Minibinder designs against a Bacteroidota anti-sigma factor antagonist

A glycine, set in a loop amid otherwise helical residues, is the most distinctive feature of the binding site on this target, an anti-sigma factor antagonist from Bacteroidota. The binder is a helical miniprotein of 72 residues. No experimental data stand behind the structures or binding outcomes here; both are computed predictions.

Target sequence: MHLQINEVAGNKVVAIEGRLDTTTYADLEKTLTNLFDEGCHNMILDCSAMDYVSSSGLRVFLMILKKIKSVGGSLVLCGLQPAIYNVFEISGFLSIFSIRDSLDQALNK

Starting binder sequence: SFFKRMENALRTQAKNFSEETKKKAEAAIKELKENEDASKEELKKIIEKYADPDDPLINFFVEMAILMVDIN

Computed backbone of the complex, before any changes:
Amino acid sequence: MHLQINEVAGNKVVAIEGRLDTTTYADLEKTLTNLFDEGCHNMILDCSAMDYVSSSGLRVFLMILKKIKSVGGSLVLCGLQPAIYNVFEISGFLSIFSIRDSLDQALNK
Amino acid sequence: SFFKRMENALRTQAKNFSEETKKKAEAAIKELKENEDASKEELKKIIEKYADPDDPLINFFVEMAILMVDIN
């Protein structure tokens, strides 16, 4: 799993590449927590290159949403691949997270 | 409200459960709704009652519900 971090228009964009599973979730959790602690409270998670998510990965998404919401920030997920989108749909997460089709759409909202 | 979004999320998860597990999930959702003004600690205790070590689907449901209560 690889993470790329950029800042665009006041948003921290974290691009997730590869598998978010029991062996990789801790790296994402640490990265997002460090960004939050540095004052990054408006985040976009670009999931367009993420091809797998486990329950451990879903926990990380809920954890960062809790942190960001507690300070009135914003969290947007974008580019969910169809199989991953179905995982979010079955899990009921489409009503919990702000989800956009692409990074461009996430930046314009 | 976030509580209503949480209720909808949990009901969506339960939709794909077996009839037996769905009954447990619906009972949990009903009890949460009856106590929606309760503290986060009380809501978590309500949810935890529905855990069942022999039913992985209800345990996933319980785990996610606890996390969503913390977000609220």
């Amino acid at each position: 799993m690889h993470l790329q971090i950029n800042e665009v228009a006041g948003n921290k964009v974290v691009a997730i590449e590869g598998r978010l599973d029991t062996t990789t979730y801790a790296d994402l959790e640490k990265t997002l927590t460090n960004l939050f602690d540095e004052g990054c409270h408006n985040m976009i998670l670009d999931c367009s290159a993420m091809d797998y998510v486990s329950s451990s990965g879903l926990r990380v998404f809920l954890m960062i949403l809790k942190k960001i919401k507690s300070v009135g920030g914003s969290l947007v997920l974008c580019g969910l691949q169809p199989a991953i989108y179905n995982v979010f749909e079955i899990s009921g997460f489409l009503s919990i997270f702000s989800i956009r089709d692409s990074l461009d759409q996430a930046l314009n909202k | 409200s976030f509580f209503k979004r949480m209720e909808n999320a949990l009901r969506t998860q339960a939709k794909n459960f077996s009839e037996e597990t769905k009954k447990k999930a619906e009972a949990a959702i009903k009890e949460l709704k009856e106590n929606e003004d309760a503290s986060k600690e009380e809501l978590k205790k309500i949810i935890e009652k529905y855990a069942d070590p022999d039913d992985p689907l209800i345990n996933f449901f319980v785990e996610m519900a606890i996390l969503m209560v913390d977000i609220n």

The starting binder meets the target mainly through helices 1 and 4. Each design makes one or more swaps in the incumbent, the best binder so far, and is compared with it.

Design 1. M6F+A9R+M68I changes two helix 1 residues and one in helix 4. M6 grazes the target's I96, A9 rests against G92 and I96, and M68 also meets I96. Compared with the incumbent, this design is predicted to reduce affinity. It has no reliable bound pose, and the starting binder stays. Arginine may be too large to lie against the glycine, though either of the other swaps could also disturb the fit around I96.

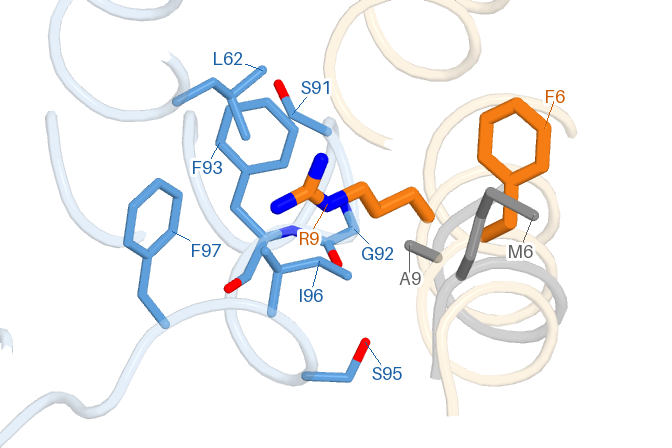
A9R and M6F overlaid on the incumbent's pose near target G92, F93 and I96, with old side chains gray, new ones orange and target residues blue. Here and below, any dashes link polar atoms that lie close in one sampled model; the text counts only contacts that most of the models share.

Design 2. F2L+F60Y+I71A replaces F2, which touches the target's I96; F60, which touches S55; and I71, a loop residue lying across L62, L65, K66 and K69. With these swaps, the incumbent is expected to remain the better binder. The variant cannot be placed on the target with confidence. Shrinking both F2 and I71 removes nonpolar surface, a plausible cost, but no swap is tested separately.

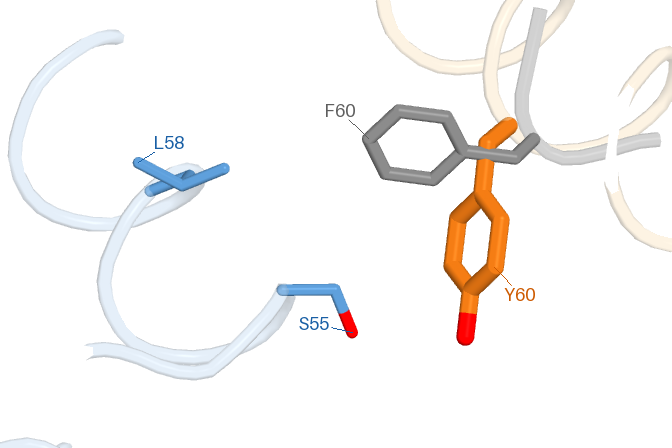
F60Y overlaid on the incumbent's pose beside target S55 and L58.

Design 3. F2W enlarges the aromatic side chain that meets the target's I96. Predicted binding goes down, and the swap is set aside. No dependable pose emerges, so contacts cannot explain why the larger ring fares poorly in this sequence.

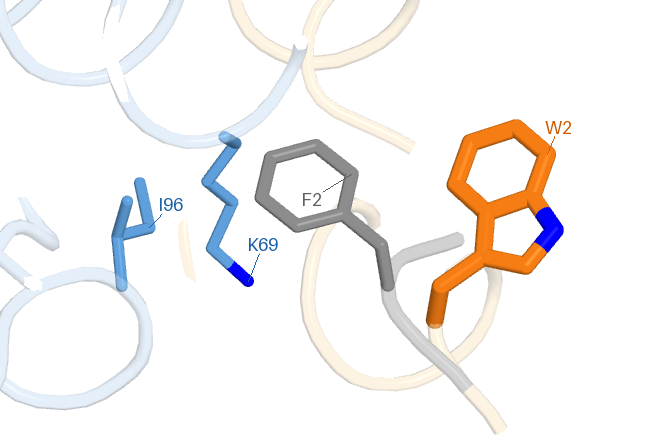
F2W with target K69 and I96.

Design 4. F2Y+E63Q adds a hydroxyl to the ring touching the target's I96 and neutralizes E63, which lies against the target's R59 in a salt bridge. For modelled binding, the pair is detrimental. The binder's position becomes uncertain, and neither swap is kept. Glutamine can hydrogen bond to arginine but lacks the opposite charge, so the lost salt bridge is a reasonable suspect, as is the change at position 2.

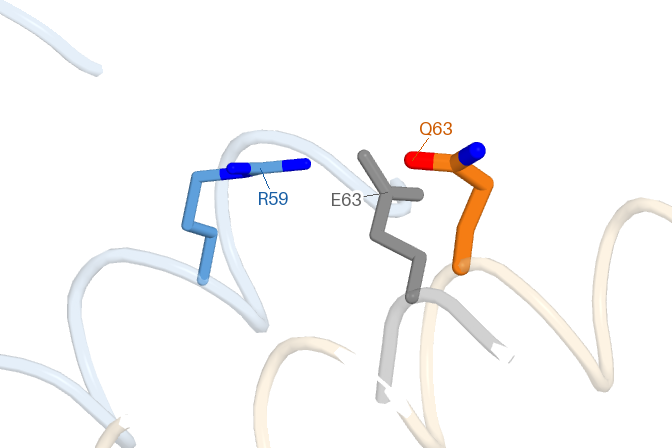
E63Q with target R59.

Design 5. Q13M replaces a helix 1 glutamine that touches the target's S91 and hydrogen bonds to its backbone. Once the swap is made, the predicted interaction is about as strong as in the incumbent, which stays. M13 still touches S91, without the hydrogen bond. Elsewhere, the binder's F2 reaches the target's K69, while its R5 moves away from that like charge and loses a hydrogen bond to the S95 backbone. These gains and losses may roughly cancel.

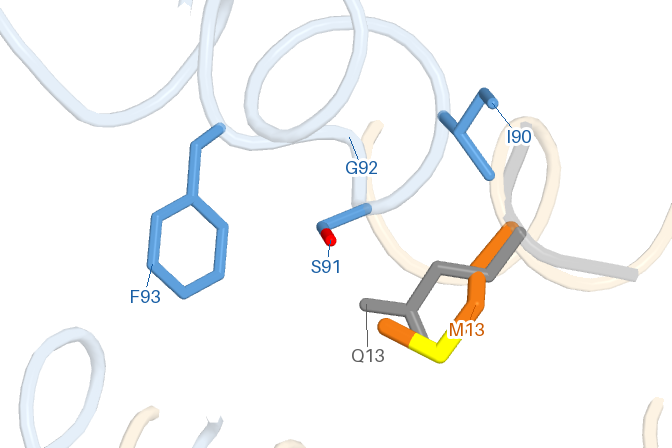
Q13M with target I90, S91, G92 and F93.

Design 6. F2W+N8T+Q13M changes three helix 1 residues: F2 on the target's I96, N8 with no steady target contact, and Q13 on S91. The variant's computed grip on the target tightens, and it becomes the incumbent. W2 spans K69 and I96, T8 reaches S95, and M13 sits on S91, while the binder's A9 loses touch with I96. A broad indole can cover both isoleucine and the nonpolar stem of lysine. Yet F2W alone was predicted to weaken binding and Q13M alone was neutral, so the gain may come from N8T or from the swaps acting together.

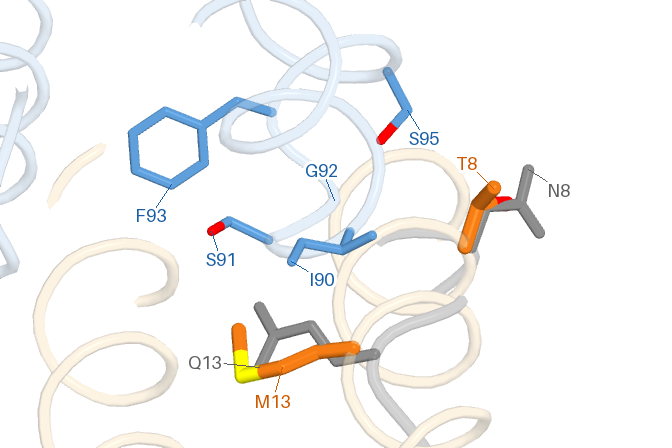
Q13M and N8T with target S91, G92 and S95.

Design 7. F60Y adds a hydroxyl to the helix 4 ring that now rests on the target's S55 and L58. The swap is predicted to preserve affinity, and F60 stays. Y60 hydrogen bonds to the target's S91 in place of those contacts, apparently an even trade. This tolerance suggests that the other swaps mattered more in design 2, although the surrounding sequence differs.

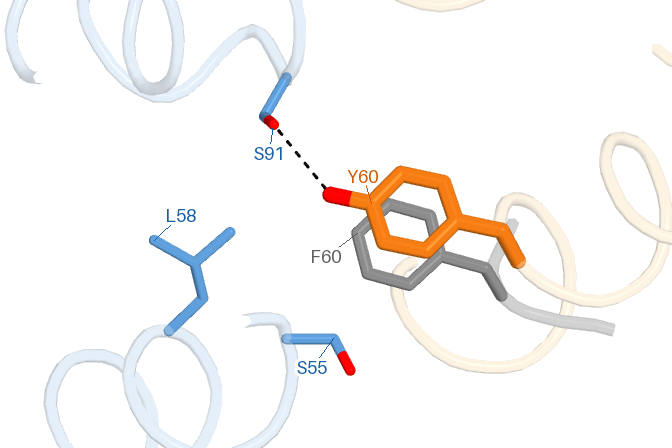
F60Y with target S55, L58 and S91.

Design 8. R5E+M13E+L67Y alters R5, which hydrogen bonds to the target's backbone at S95 and I96; M13, which touches S91; and L67, which lies on R59 and L62. If these swaps go ahead, the incumbent is predicted to be much the better binder. No credible complex is found, and all three are dropped. Burying new negative charges along helix 1 could be costly, and tyrosine may crowd the helix 4 contact.

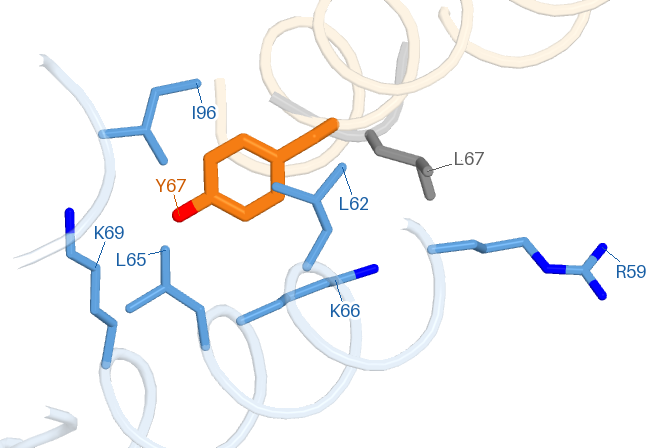
L67Y with target R59, L62, L65 and K66.

Design 9. L67P puts proline in helix 4, where leucine touches the target's R59 and L62. Predicted binding goes up sharply, making this the new incumbent. P67 keeps only the L62 contact, and the binder's M64 gains one with L58. Proline usually disrupts helices because it lacks a backbone NH. Here its compact ring, or a slight bend in the helix, may let neighboring residues settle closer to the target.

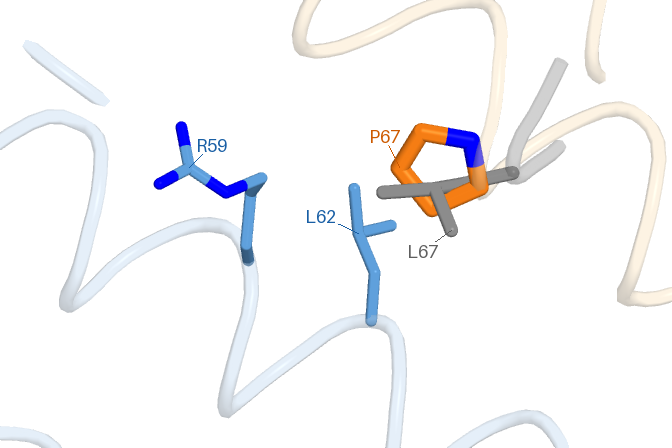
L67P with target R59 and L62.

Design 10. M64L+P67S replaces M64, which contacts the target's L58, R59 and F93, and P67, which contacts L62. For predicted binding, the pair is strongly detrimental, and the incumbent stands. S67 still meets L62, but L64 only brushes R59, L62 and F93. Branched leucine probably cannot reach as far into this patch as flexible methionine. Serine also lacks proline's nonpolar ring and backbone constraint, so both swaps may contribute.

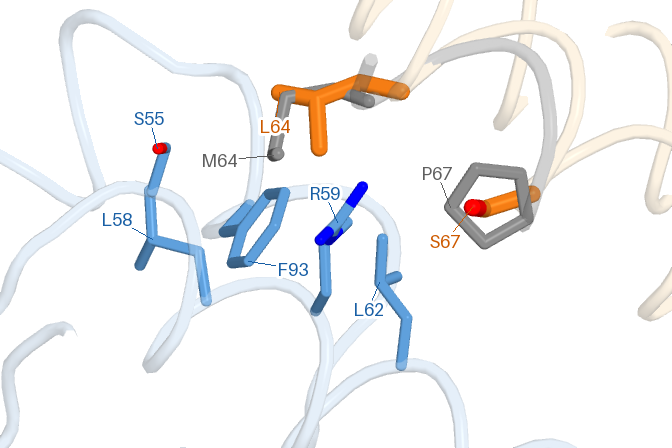
M64L and P67S with target L58, R59, L62 and F93.

Design 11. R5F+E63R+I71V changes R5, which hydrogen bonds to the target's S95 backbone and touches I96; E63, the partner of R59; and I71, which covers L62, L65, K66 and K69. Once these swaps are made, the modelled interaction is severely undermined. The variant has no trustworthy pose and is discarded. Each swap has a possible cost: phenylalanine cannot make the side-chain hydrogen bond, arginine faces a like charge, and valine has less reach.

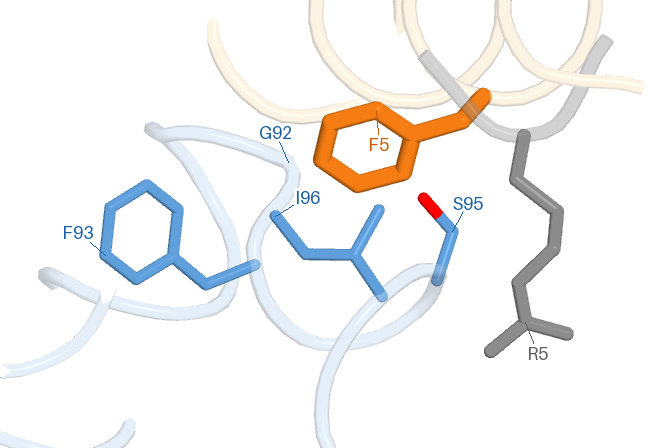
R5F overlaid on the incumbent's pose near target G92, F93, S95 and I96.

Design 12. N16M+E63R replaces N16, a helix 1 residue touching the target's I90, and E63, which forms the salt bridge with R59. The variant's predicted grip loosens greatly, so the incumbent is unchanged. Its placement is again unresolved. E63R is shared with design 11, which points to repulsion from the target's R59, although that swap is never tested alone.

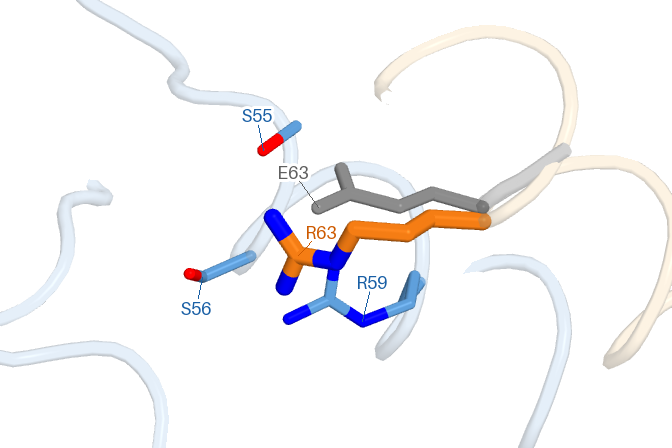
E63R overlaid on the incumbent's pose beside target S55, S56 and R59.

Design 13. D70R reverses the charge of the helix 4 residue lying against the target's K66. It is predicted to reduce affinity substantially, and D70 stays. No convincing pose remains. Aspartate complements lysine, and the two form a salt bridge in the starting complex. Arginine probably brings repulsion and excess bulk to this positively charged edge.

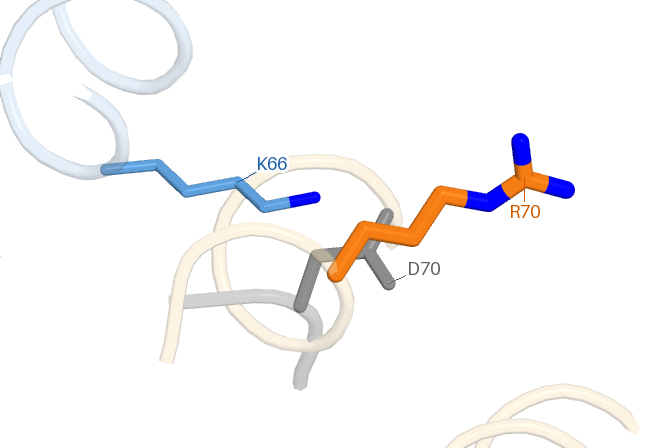
D70R overlaid on the incumbent's pose beside target K66.

Design 14. N16S shortens the polar side chain touching the target's I90. With this swap, the incumbent is expected to be matched as a binder, and it keeps its place. S16 makes only glancing contact with I90, suggesting that this contact contributes little.

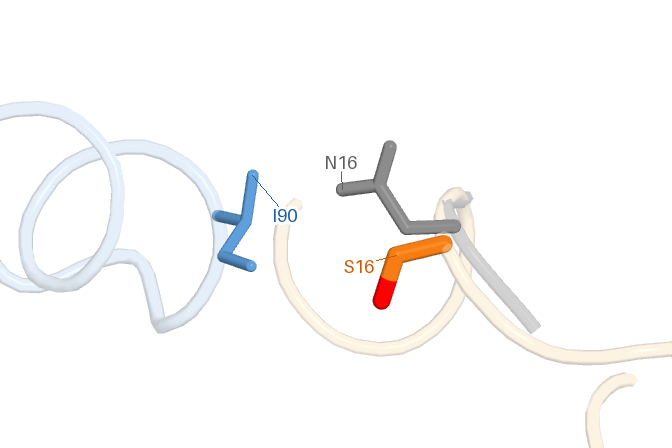
N16S with target I90.

Design 15. K22R+L57D changes K22 in helix 2 and L57 in helix 4, neither of which steadily touches the target. Computed binding goes up, and both swaps enter the incumbent. R22 and D57 make no steady target contact either, so the interface does not explain the gain. An effect on the binder's own fold or overall charge is possible, but neither swap can be credited individually.

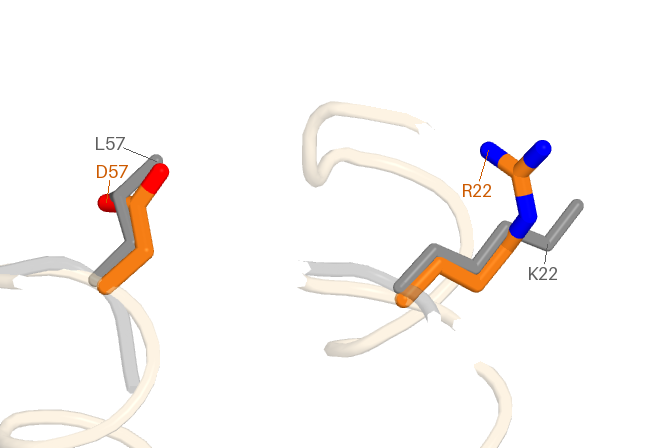
K22R and L57D, with no target residue close enough to be drawn.

Design 16. A9N puts a larger, polar side chain where alanine rests on the target's G92. For predicted binding, the swap is highly detrimental, and A9 is retained. The model cannot settle on a bound pose. Because glycine has no side chain, helix 1 can approach its backbone closely, probably leaving little room for anything larger than alanine. The result with A9R in design 1 fits this reading.

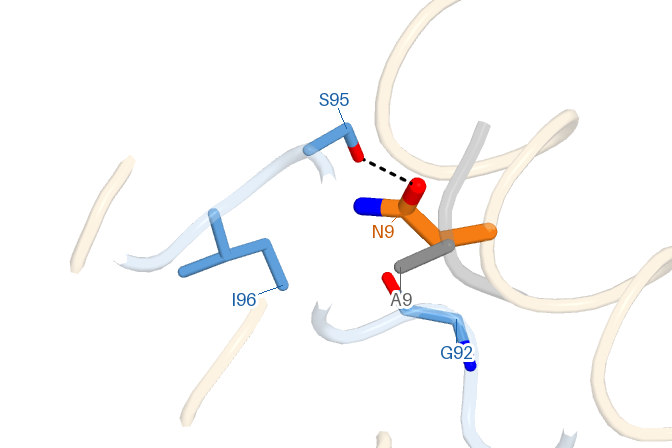
A9N with target G92, S95 and I96.

Design 17. R5K+N16S replaces two residues that hydrogen bond to the target's backbone: R5 bonds to S95 and touches I96, while N16 both bonds to and touches I90. Once the swaps are made, the predicted interaction is essentially preserved, and the incumbent stays. K5 merely skims S95 and I96, as S16 does I90. Neither hydrogen bond appears essential, perhaps because water can satisfy these groups about as well.

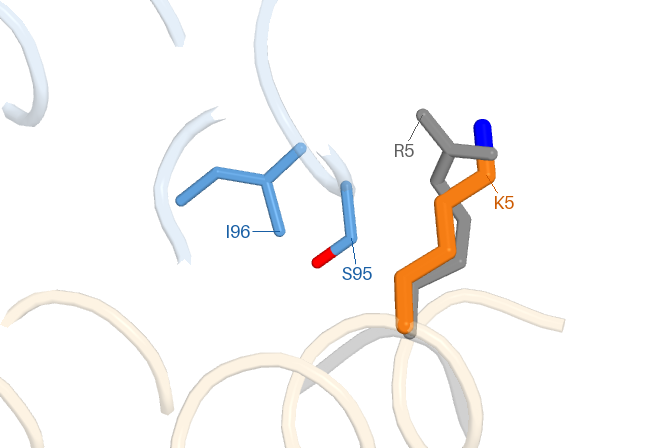
R5K with target S95 and I96.

Design 18. R5K+N16S+D37G combines those swaps, at the contacts with the target's S95, I96 and I90, with one at D37, a loop residue without steady target contact. The variant's modelled grip neither tightens nor loosens appreciably, and it is not adopted. K5 and S16 again touch only lightly, and G37 gains no contact. The extra loop flexibility seems to matter little.

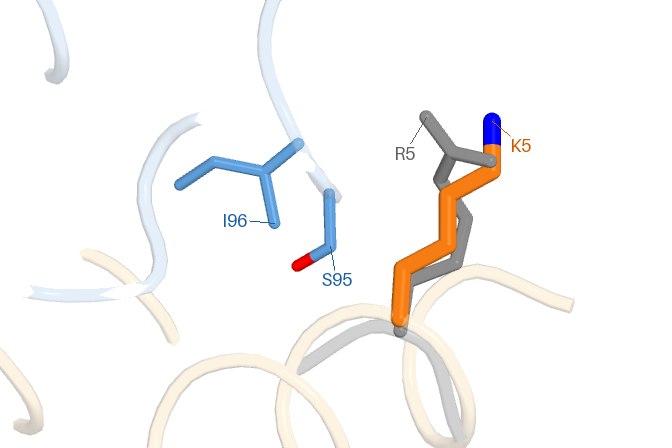
R5K with target S95 and I96.

The best binder overall is design 15, which carries F2W+N8T+Q13M+K22R+L57D+L67P. It is predicted to bind far better than the starting binder, and its interface is modelled with confidence.

Final binder sequence: SWFKRMETALRTMAKNFSEETRKKAEAAIKELKENEDASKEELKKIIEKYADPDDPDINFFVEMAIPMVDIN

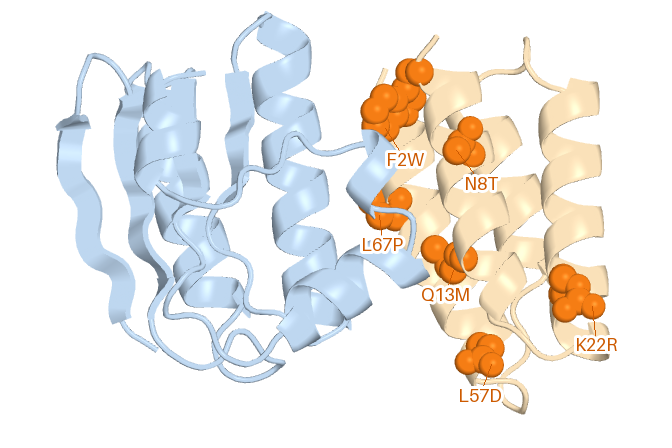
The whole final complex, with the target pale blue, the binder pale orange and side chains that differ from the start as orange spheres.

The predictions favor a binder that covers the target's nonpolar patch with helix 4 and the loop after it. Flexible M64 reaches the target's L58 and F93, M68 meets L62, F93 and I96, and I71 spans L62, L65, K66 and K69. Proline is strongly favored over leucine at binder position 67, while position 60 accepts phenylalanine or tyrosine. Acidic E63 and D70 suit the target's R59 and K66.

On helix 1, the predictions favor small A9 against the target's G92, with T12 alongside. W2 covers the target's L65, K69 and I96, but tryptophan is favored only in company with T8 and M13. The polar contacts are more forgiving, with lysine tolerated at binder position 5 and serine at 16.

The clearest things to avoid, according to the predictions, are a larger side chain opposite the target's G92 and a positive charge facing its K66 or, on less direct evidence, R59. Shorter or branched replacements for the binder's M64, M68 and I71 also look unfavorable, though each is seen only alongside other swaps.